The starting design is a 93-residue minibinder that lays a four-stranded sheet against its target, a flavin reductase like domain-containing protein.

Target sequence: MDTKALRQALGGFATGVCVITAPDMDHVDGHIVGMTANSFSSVSLAPALVQWCLDLKAHRYAVYAQAPKFGINILSGSQEALSRRFARENAHIIPEEGLISPLHPLRLNNVAAFLACDLYEARMLGDHLVIVGEITHFEADPAQGGLTFFRGKYGQIGALS

Starting binder sequence: GRRVKVDVIKLRIRDPETGEEYDVTIVIFESKGPPFRENDPSSGRDGFVIIFFPSEERSEPDVVPIDADRDLIEKIKENAEEVVREVLEELRR

Predicted complex (target, then binder):
């Protein structure tokens, strides 16, 4: 299978962009880690379930794989730089940076929506761990536009139609 | 309700030949729910285990996924170091 051609085909499905946040249970200072993902989808409203897919080759995948609680931070249209940062290898969020919202320990500032999740189910499927979370708390900012990803390019949606 | 219980076991393994110590993390995903359907062969699976080893070539650990029944899960919980050493021996082949 030509993996490059497959990725190009999959990129034809425009997505939002999120940052998955989790506590680094292995770090003595209790750091929060974040990882950019575009595999988010809703699963159910009752119970309130969502999913995302963790690449087992991703940096710090062990922290995410073992996390009993995590956040899904749906990025606003102005947050391309934040997305690029958490797609790179240096994923720790240092408290002095002021990126974490005072509203929740796993919530990033200025996001379009935030979902606090408890781990509900996980399945190993191919080279990814499919992680299902049950939403325990959520916030949305309907005034924010959304960051998008399409064919390897960032975009945004600001105006509603 | 949660359908999976997650347990984490952390080990420090000493290589008996070199004396070098390295960290291994085991994440155990146990199914807690009843079978969803009697005719679904995946229904009622006991779980799976992911073992993380230090990589010689990368900063990220190597990942070893293992399907697990209750006997293996209990063996890991009771004697995790023995299971890890057995897995390491298989990987060195």
């Amino acid at each position: 299978m030509d993996t490059k051609a497959l990725r190009q085909a999959l990129g034809g499905f425009a997505t939002g962009v999120c940052v998955i946040t989790a506590p680094d249970m292995d770090h003595v200072d209790g750091h929060i880690v974040g990882m950019t993902a575009n595999s988010f989808s809703s699963v159910s409203l009752a119970p309130a379930l969502v999913q995302w897919c963790l690449d087992l080759k991703a940096h710090r995948y062990a922290v995410y794989a073992q996390a009993p609680k995590f956040g899904i931070n749906i990025l606003s249209g102005s947050q391309e730089a934040l997305s690029r940062r958490f797609a790179r290898e240096n994923a720790h969020i240092i408290p002095e940076e002021g990126l974490i919202s005072p509203l929740h320990p796993l919530r990033l500032n200025n996001v379009a929506a935030f979902l606090a999740c408890d781990l509900y189910e996980a399945r190993m499927l191919g080279d990814h761990l499919v992680i299902v979370g049950e939403i325990t708390h959520f916030e949305a900012d309907p005034a924010q536009g959304g960051l998008t990803f399409f064919r390897g390019k960032y975009g945004q949606i600001g105006a509603l139609s | 309700g949660r359908r999976v219980k997650v347990d984490v076991i952390k080990l420090r393994i000493r290589d008996p030949e070199t004396g070098e110590e390295y960290d291994v993390t085991i994440v155990i995903f146990e199914s807690k729910g009843p079978p969803f359907r009697e005719n679904d062969p995946s229904s009622g699976r006991d779980g799976f285990v992911i073992i993380f080893f230090p990589s010689e070539e990368r900063s990220e650990p190597d990942v070893v996924p293992i399907d697990a029944d209750r006997d293996l899960i209990e063996k890991i919980k009771e004697n995790a170091e023995e299971v890890v050493r057995e897995v390491l021996e298989e990987l060195r082949r």

Structures and binding outcomes alike are predictions drawn from a modeled interface, not measurements.

Binder Arg3 and Val4 form backbone hydrogen bonds with Tyr120 on a target strand. Nearby, binder Phe48 rests against target Ala122, Arg123, Met124 and Leu129. Binder Val8, Val27 and Phe52 meet a target helix bearing Tyr61, Ala62 and Gln66, while binder Lys10 forms a salt bridge with target Asp26. All substitutions are in the binder, each mutant is built on the best design so far, and only improvements carry forward.

The first mutant changes arginine 3 to tryptophan, valine 6 to tyrosine and valine 8 to leucine, at positions touching target Tyr120, Leu119 and Gln66, respectively. With these substitutions, the modeled association with the target seems to deteriorate. No reliable placement emerges. Three larger side chains may crowd the edge of the sheet, but their effects cannot be separated.

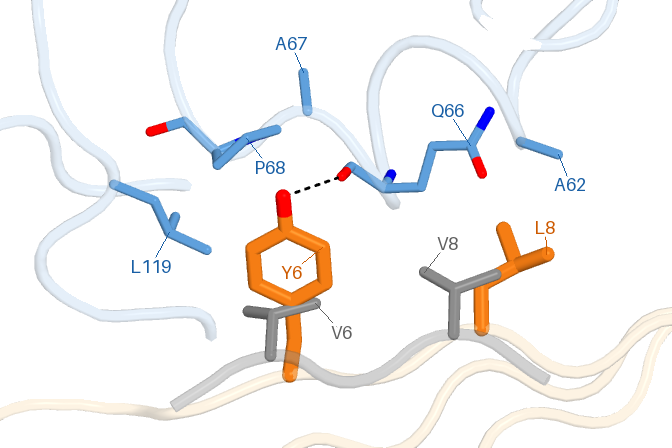
Valine 6 to tyrosine and valine 8 to leucine, with old side chains gray, new ones orange, and target residues including Gln66 and Leu119 blue. Each close-up shows one of several predicted models, with close polar atoms joined by dashes; the description keeps to bonds found in a majority of the models.

The next changes proline 16 to glutamate, phenylalanine 52 to valine and arginine 92 to asparagine. Only Phe52 has steady target contacts, with Tyr61 and Ala62. Predicted binding surpasses that of the starting design, and all three substitutions carry forward. Val52 keeps the Ala62 contact, while binder Thr25 and Phe29 gain contacts with target Ala62 and Ala65, respectively. The smaller valine may let the sheet settle against the helix, although it is not tested alone.

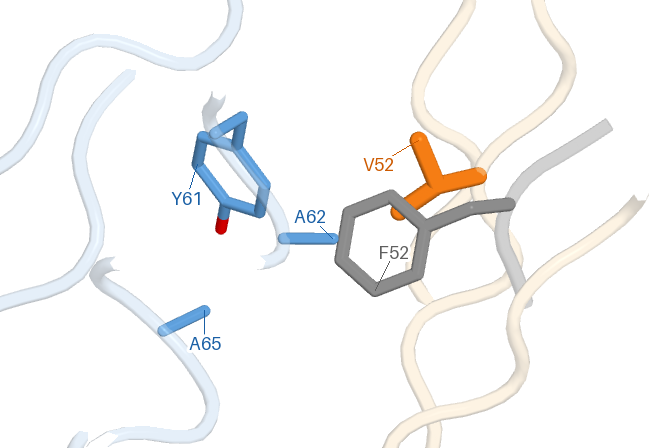
Phenylalanine 52 to valine, beside target Tyr61, Ala62 and Ala65.

Phenylalanine 29 to leucine, isoleucine 50 to glutamate and valine 52 to serine come together. Phe29 touches target Ala65 and Ala122, Ile50 touches target Tyr61 and Leu129, and Val52 touches target Ala62. The predicted effect, relative to the best design so far, is to reduce binding. The binder sits differently: Leu29 meets target Met124 and Leu129, Glu50 hydrogen bonds to target Tyr61, and Ser52 has no steady partner. Polar side chains may be a poor match for this largely nonpolar patch.

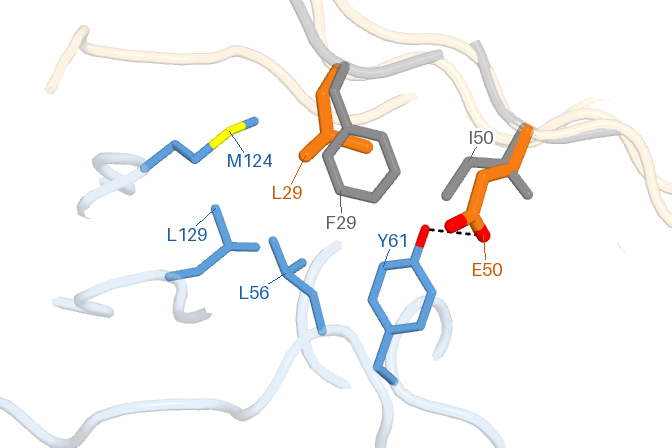
Phenylalanine 29 to leucine and isoleucine 50 to glutamate near target Tyr61, Met124 and Leu129, with the old binder laid onto the new pose.

Arginine 3 to asparagine alters a loop residue that lies against target Tyr120 and pairs with its backbone. Versus the best design so far, this mutant is predicted to bind about equally well, and it is not kept. Asn3 preserves both interactions and also touches target Glu121. A backbone hydrogen bond does not require arginine, which probably explains the tolerance.

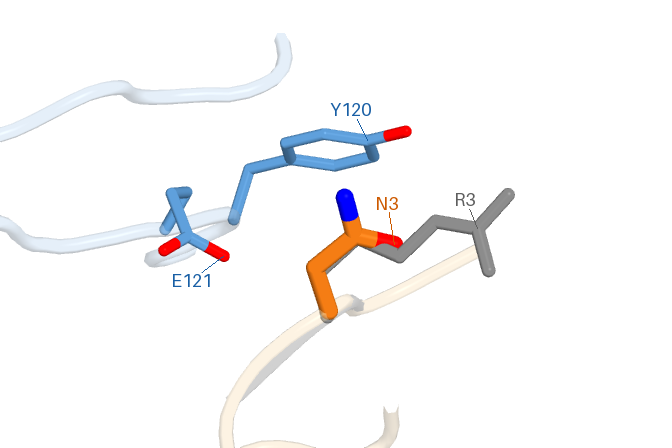
Arginine 3 to asparagine, beside target Tyr120 and Glu121.

Valine 27 to arginine replaces a second-strand residue that touches target Gln66. With this substitution, the computed association seems to deteriorate sharply. The binder has no dependable pose, plausibly because a long, charged side chain cannot fit where valine meets the helix.

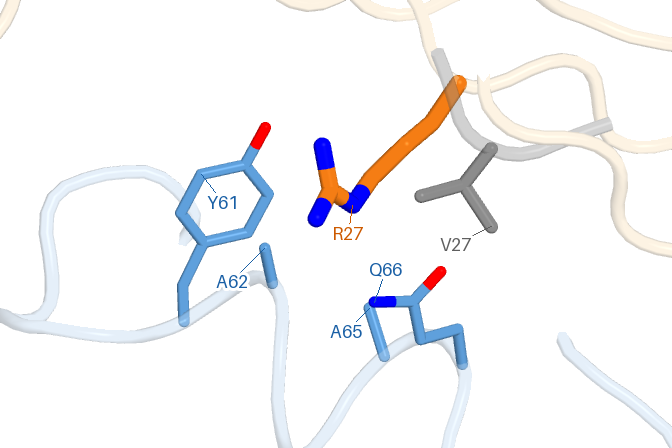
Valine 27 to arginine, facing target Tyr61, Ala62, Ala65 and Gln66.

Another mutant changes arginine 3 to tryptophan, valine 8 to glutamine, serine 59 to tyrosine and proline 61 to leucine. Arg3 and Val8 contact target Tyr120 and Gln66, respectively. In a binder loop, Ser59 grazes target His59, and Pro61 grazes target Leu56, Ala58 and Tyr61. Predicted binding trails far behind that of the best design so far. There is no trustworthy pose to explain why. Trp3 also appears in the first mutant, but neither case isolates it.

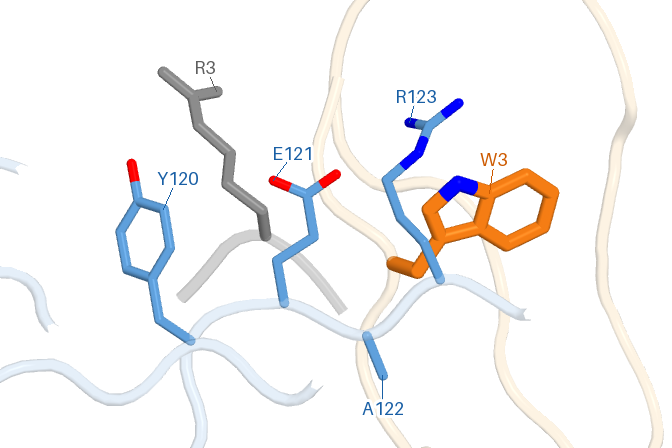
Arginine 3 to tryptophan near target Tyr120 through Arg123, with the mutant laid onto the earlier design's pose.

Serine 59 to lysine changes only the loop residue that skims target His59. What this does to predicted binding is essentially nothing, so serine stays. Lys59 forms a salt bridge with target Glu89, but the cost of ordering and desolvating a flexible lysine may cancel the benefit.

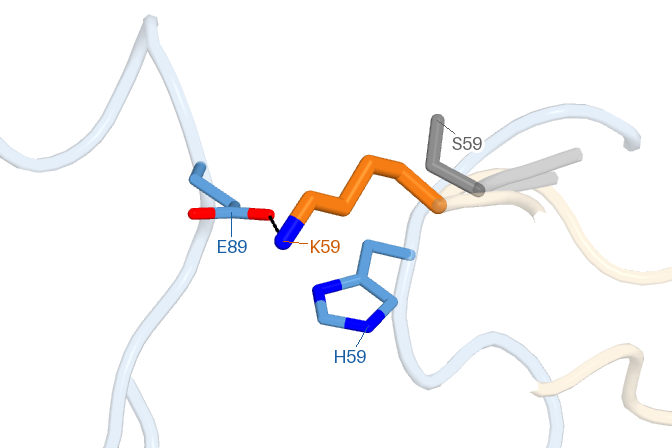
Serine 59 to lysine, with target His59 and Glu89.

Valine 6 to glutamine alters a first-strand residue in only marginal contact with target Gln66 and Leu119. Versus the best design so far, this mutant is predicted to be the stronger binder, and it carries forward. Gln6 lies against both residues and hydrogen bonds to the backbone of target Ala65. Binder Lys10 gains a hydrogen bond to target Gln66, while binder Phe29 loses its Ala65 contact. Glutamine appears to span a gap that valine cannot, bringing its amide to a polar backbone group.

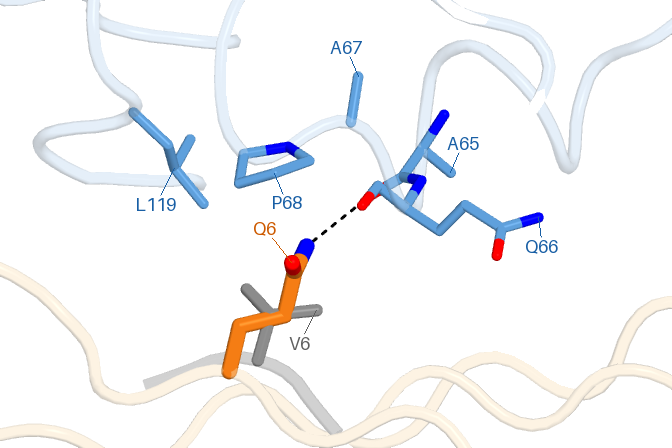
Valine 6 to glutamine, among target Ala65, Gln66 and Leu119.

Phenylalanine 48 to proline replaces the third-strand ring that contacts target Ala122, Arg123, Met124 and Leu129. With proline here, the modeled association seems to deteriorate greatly. No convincing pose remains. Proline removes a broad nonpolar surface and lacks the backbone NH used in strand pairing, so both the interface and the sheet may suffer.

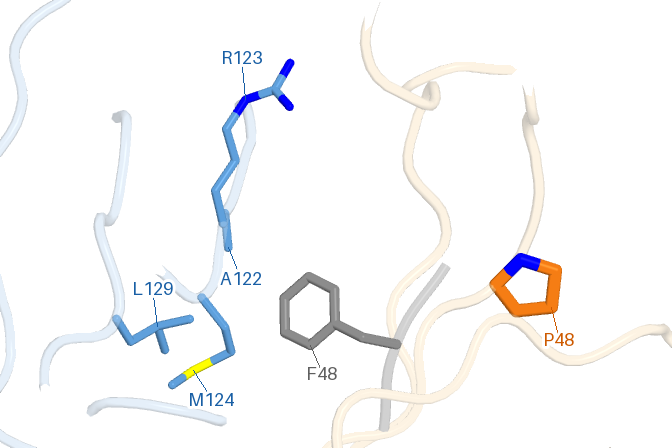
Phenylalanine 48 to proline near target Ala122, Arg123, Met124 and Leu129, with the mutant laid onto the earlier design's pose.

The next mutant combines glutamine 6 to leucine, valine 8 to threonine, valine 27 to tryptophan and valine 63 to isoleucine. The first three positions touch target Gln66, with Gln6 and Val27 also reaching Ala65, and Gln6 reaching Leu119. Val63 touches target Leu56 and Tyr61. Computed binding falls far short of the best design so far, and the placement is uncertain. Leucine cannot make glutamine's side-chain hydrogen bond, and tryptophan may overfill position 27, as arginine perhaps does.

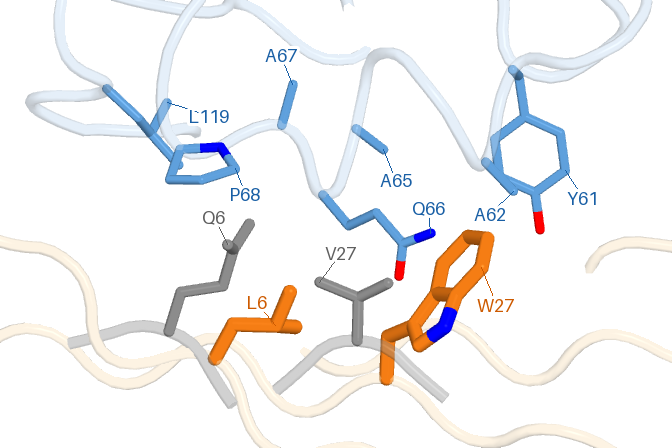
Valine 27 to tryptophan and glutamine 6 to leucine, near target Ala65, Gln66 and Leu119.

Arginine 2 to alanine and arginine 3 to methionine accompany valine 8 to leucine and lysine 10 to arginine. Both original arginines touch target Tyr120, Val8 touches target Gln66, and Lys10 bonds with target Asp26 and Gln66. The expected effect is to reduce binding. Ala2 only brushes target Leu119 and Tyr120, yet Met3 pairs with the Tyr120 backbone, Leu8 and Arg10 keep their partners, and binder Phe29 gains a Leu119 contact. These contacts do not clearly explain the loss.

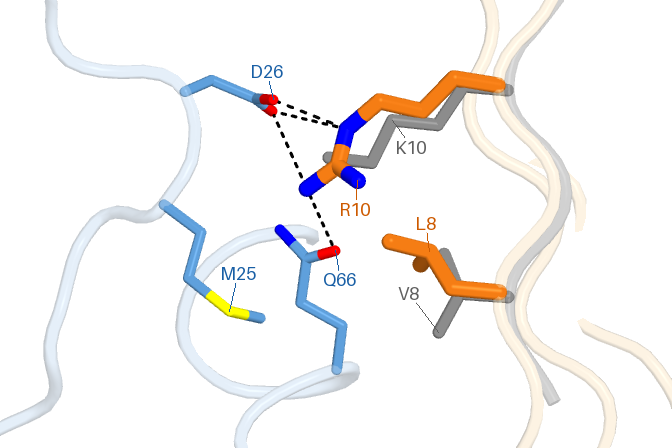
Lysine 10 to arginine and valine 8 to leucine, with target Met25, Asp26 and Gln66.

Valine 4 to tyrosine comes with valine 8 to glutamate and phenylalanine 48 to tyrosine. Val4 pairs with target Tyr120 and touches Leu119 and Glu121, Val8 meets target Gln66, and Phe48 covers the patch around target Met124. Versus the best design so far, this mutant is predicted to be much the weaker binder. It finds no settled pose. Bulk at the paired strand, a charge against the helix or a buried hydroxyl could each contribute.

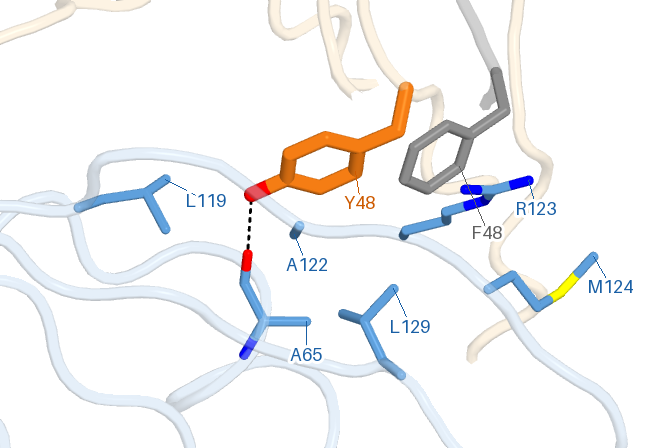
Phenylalanine 48 to tyrosine, with target residues including Leu119, Ala122, Met124 and Leu129.

Another combination is arginine 2 to glutamate, glutamine 6 to valine, lysine 10 to leucine and phenylalanine 48 to tyrosine. The old residues' target partners include Tyr120, Ala65, Asp26 and Met124, respectively. With these substitutions, the predicted association seems to deteriorate severely, leaving no reliable pose. Val6 and Leu10 cannot supply the polar bonds of their predecessors, so Tyr48 cannot be singled out despite its second appearance.

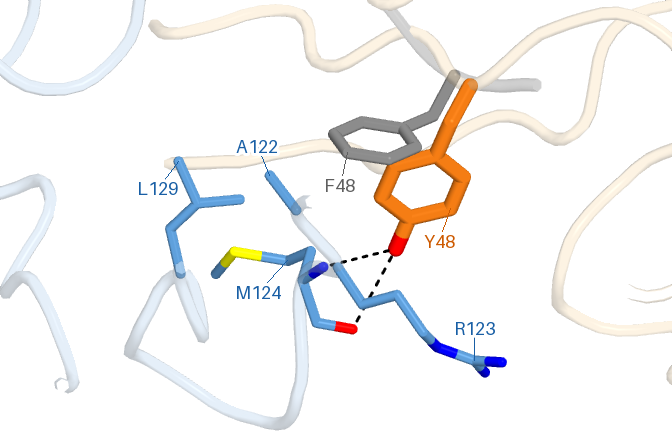
Phenylalanine 48 to tyrosine, against target Ala122, Arg123, Met124 and Leu129.

Serine 31 to asparagine changes a second-strand residue with no persistent target contact. Predicted binding resembles that of the best design so far, which stays unchanged. Asn31 also finds no partner, the likely reason it matters so little.

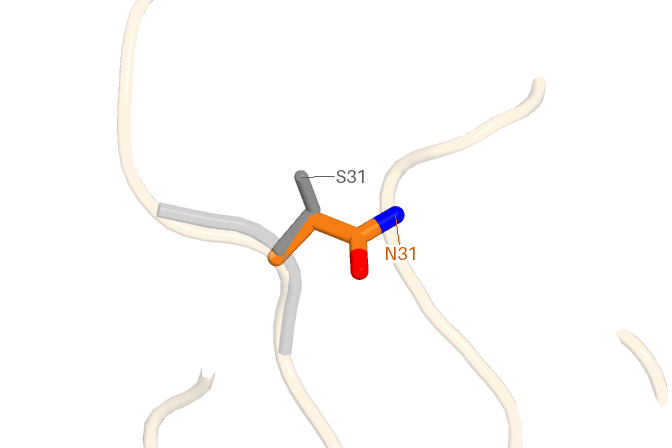
Serine 31 to asparagine, with no target residue close enough to draw.

Arginine 3 to glutamine and valine 4 to lysine join phenylalanine 29 to leucine and phenylalanine 48 to methionine. Together the old residues line the target strand from Leu119 to Met124, and Phe48 also reaches target Leu129. The predicted effect, relative to the best design so far, is to reduce binding greatly, and no credible pose appears. Losing both rings may thin the nonpolar contact, and lysine may suit the paired strand less well than valine.

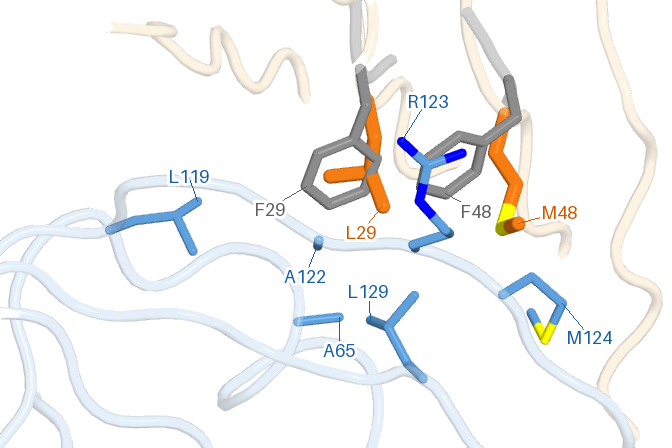
Phenylalanine 48 to methionine and phenylalanine 29 to leucine, near target Ala122, Met124 and Leu129.

The next mutant changes arginine 2 to proline, serine 31 to asparagine, asparagine 39 to aspartate and proline 54 to glutamate. Of the old residues, only Arg2 steadily touches the target, at Tyr120. Versus the best design so far, this mutant is computed to be the stronger binder, and all four substitutions carry forward. Pro2 lightly contacts target Leu119 and Tyr120, Glu54 grazes target Ala62, and Asn31 and Asp39 make no lasting contact. The contacts leave the gain unexplained. Proline might stiffen the segment leading into the paired strand, while Asn31, neutral alone, is a less likely cause.

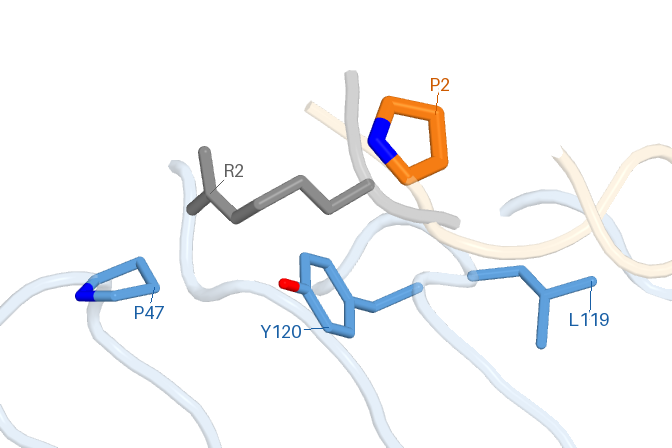
Arginine 2 to proline, beside target Pro47, Leu119 and Tyr120.

Glutamine 6 to arginine replaces the residue that bonds to the target Ala65 backbone and touches Gln66 and Leu119. With arginine here, the modeled association seems to deteriorate. Arg6 bonds instead to the backbone of target Gln66 and also reaches Pro68. Binder Phe29 gains contacts with target Leu119 and Leu129, but binder Lys10 loses its close fit against target Asp26. Arginine may be too long to preserve the arrangement that glutamine supports.

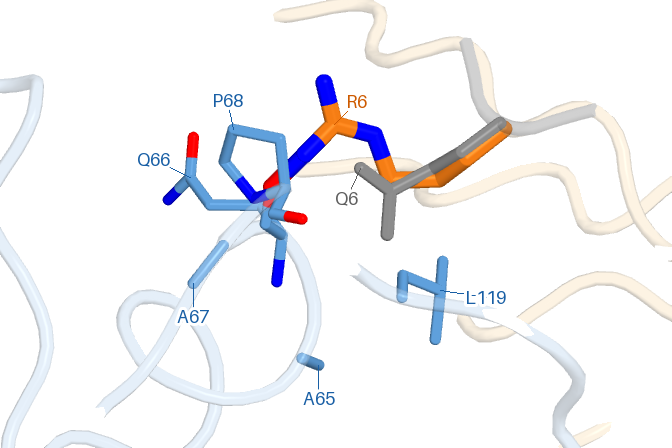
Glutamine 6 to arginine, among target Ala65, Gln66, Pro68 and Leu119.

The best design overall carries Pro2, Gln6, Glu16, Asn31, Asp39, Val52, Glu54 and Asn92. Its interface is confidently modeled, and it is predicted to bind far better than the start.

Final binder sequence: GPRVKQDVIKLRIRDEETGEEYDVTIVIFENKGPPFREDDPSSGRDGFVIIVFESEERSEPDVVPIDADRDLIEKIKENAEEVVREVLEELNR

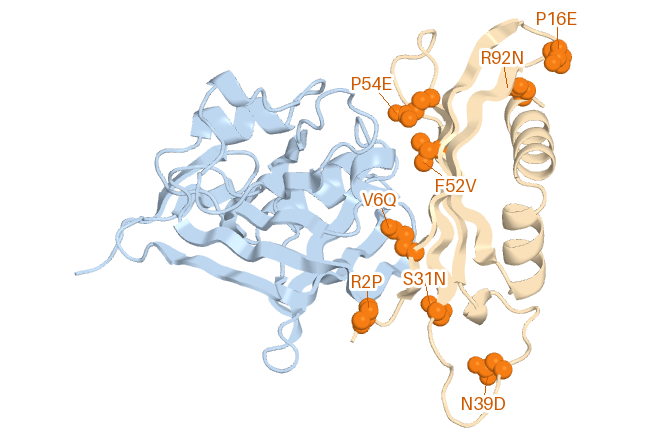
The final complex, with the target pale blue, the binder pale orange and side chains that differ from the start as orange spheres.

The predictions favor a binder that pairs its backbone with target Tyr120 through positions 3 and 4, where position 3 accepts arginine or asparagine. They favor keeping Phe48, Phe29 and Ile50 over the nonpolar surface formed by target Ala122, Met124 and Leu129. Against the target helix, they favor compact nonpolar residues at positions 8, 27 and 52, with Gln6 reaching the target Ala65 backbone and Lys10 linking target Asp26 and Gln66. Single substitutions argue against arginine at 6 or 27 and proline at 48. The cases against tryptophan at 3 or 27, polar residues at 50 and 52, and tyrosine or methionine at 48 rest on combined substitutions and are less certain.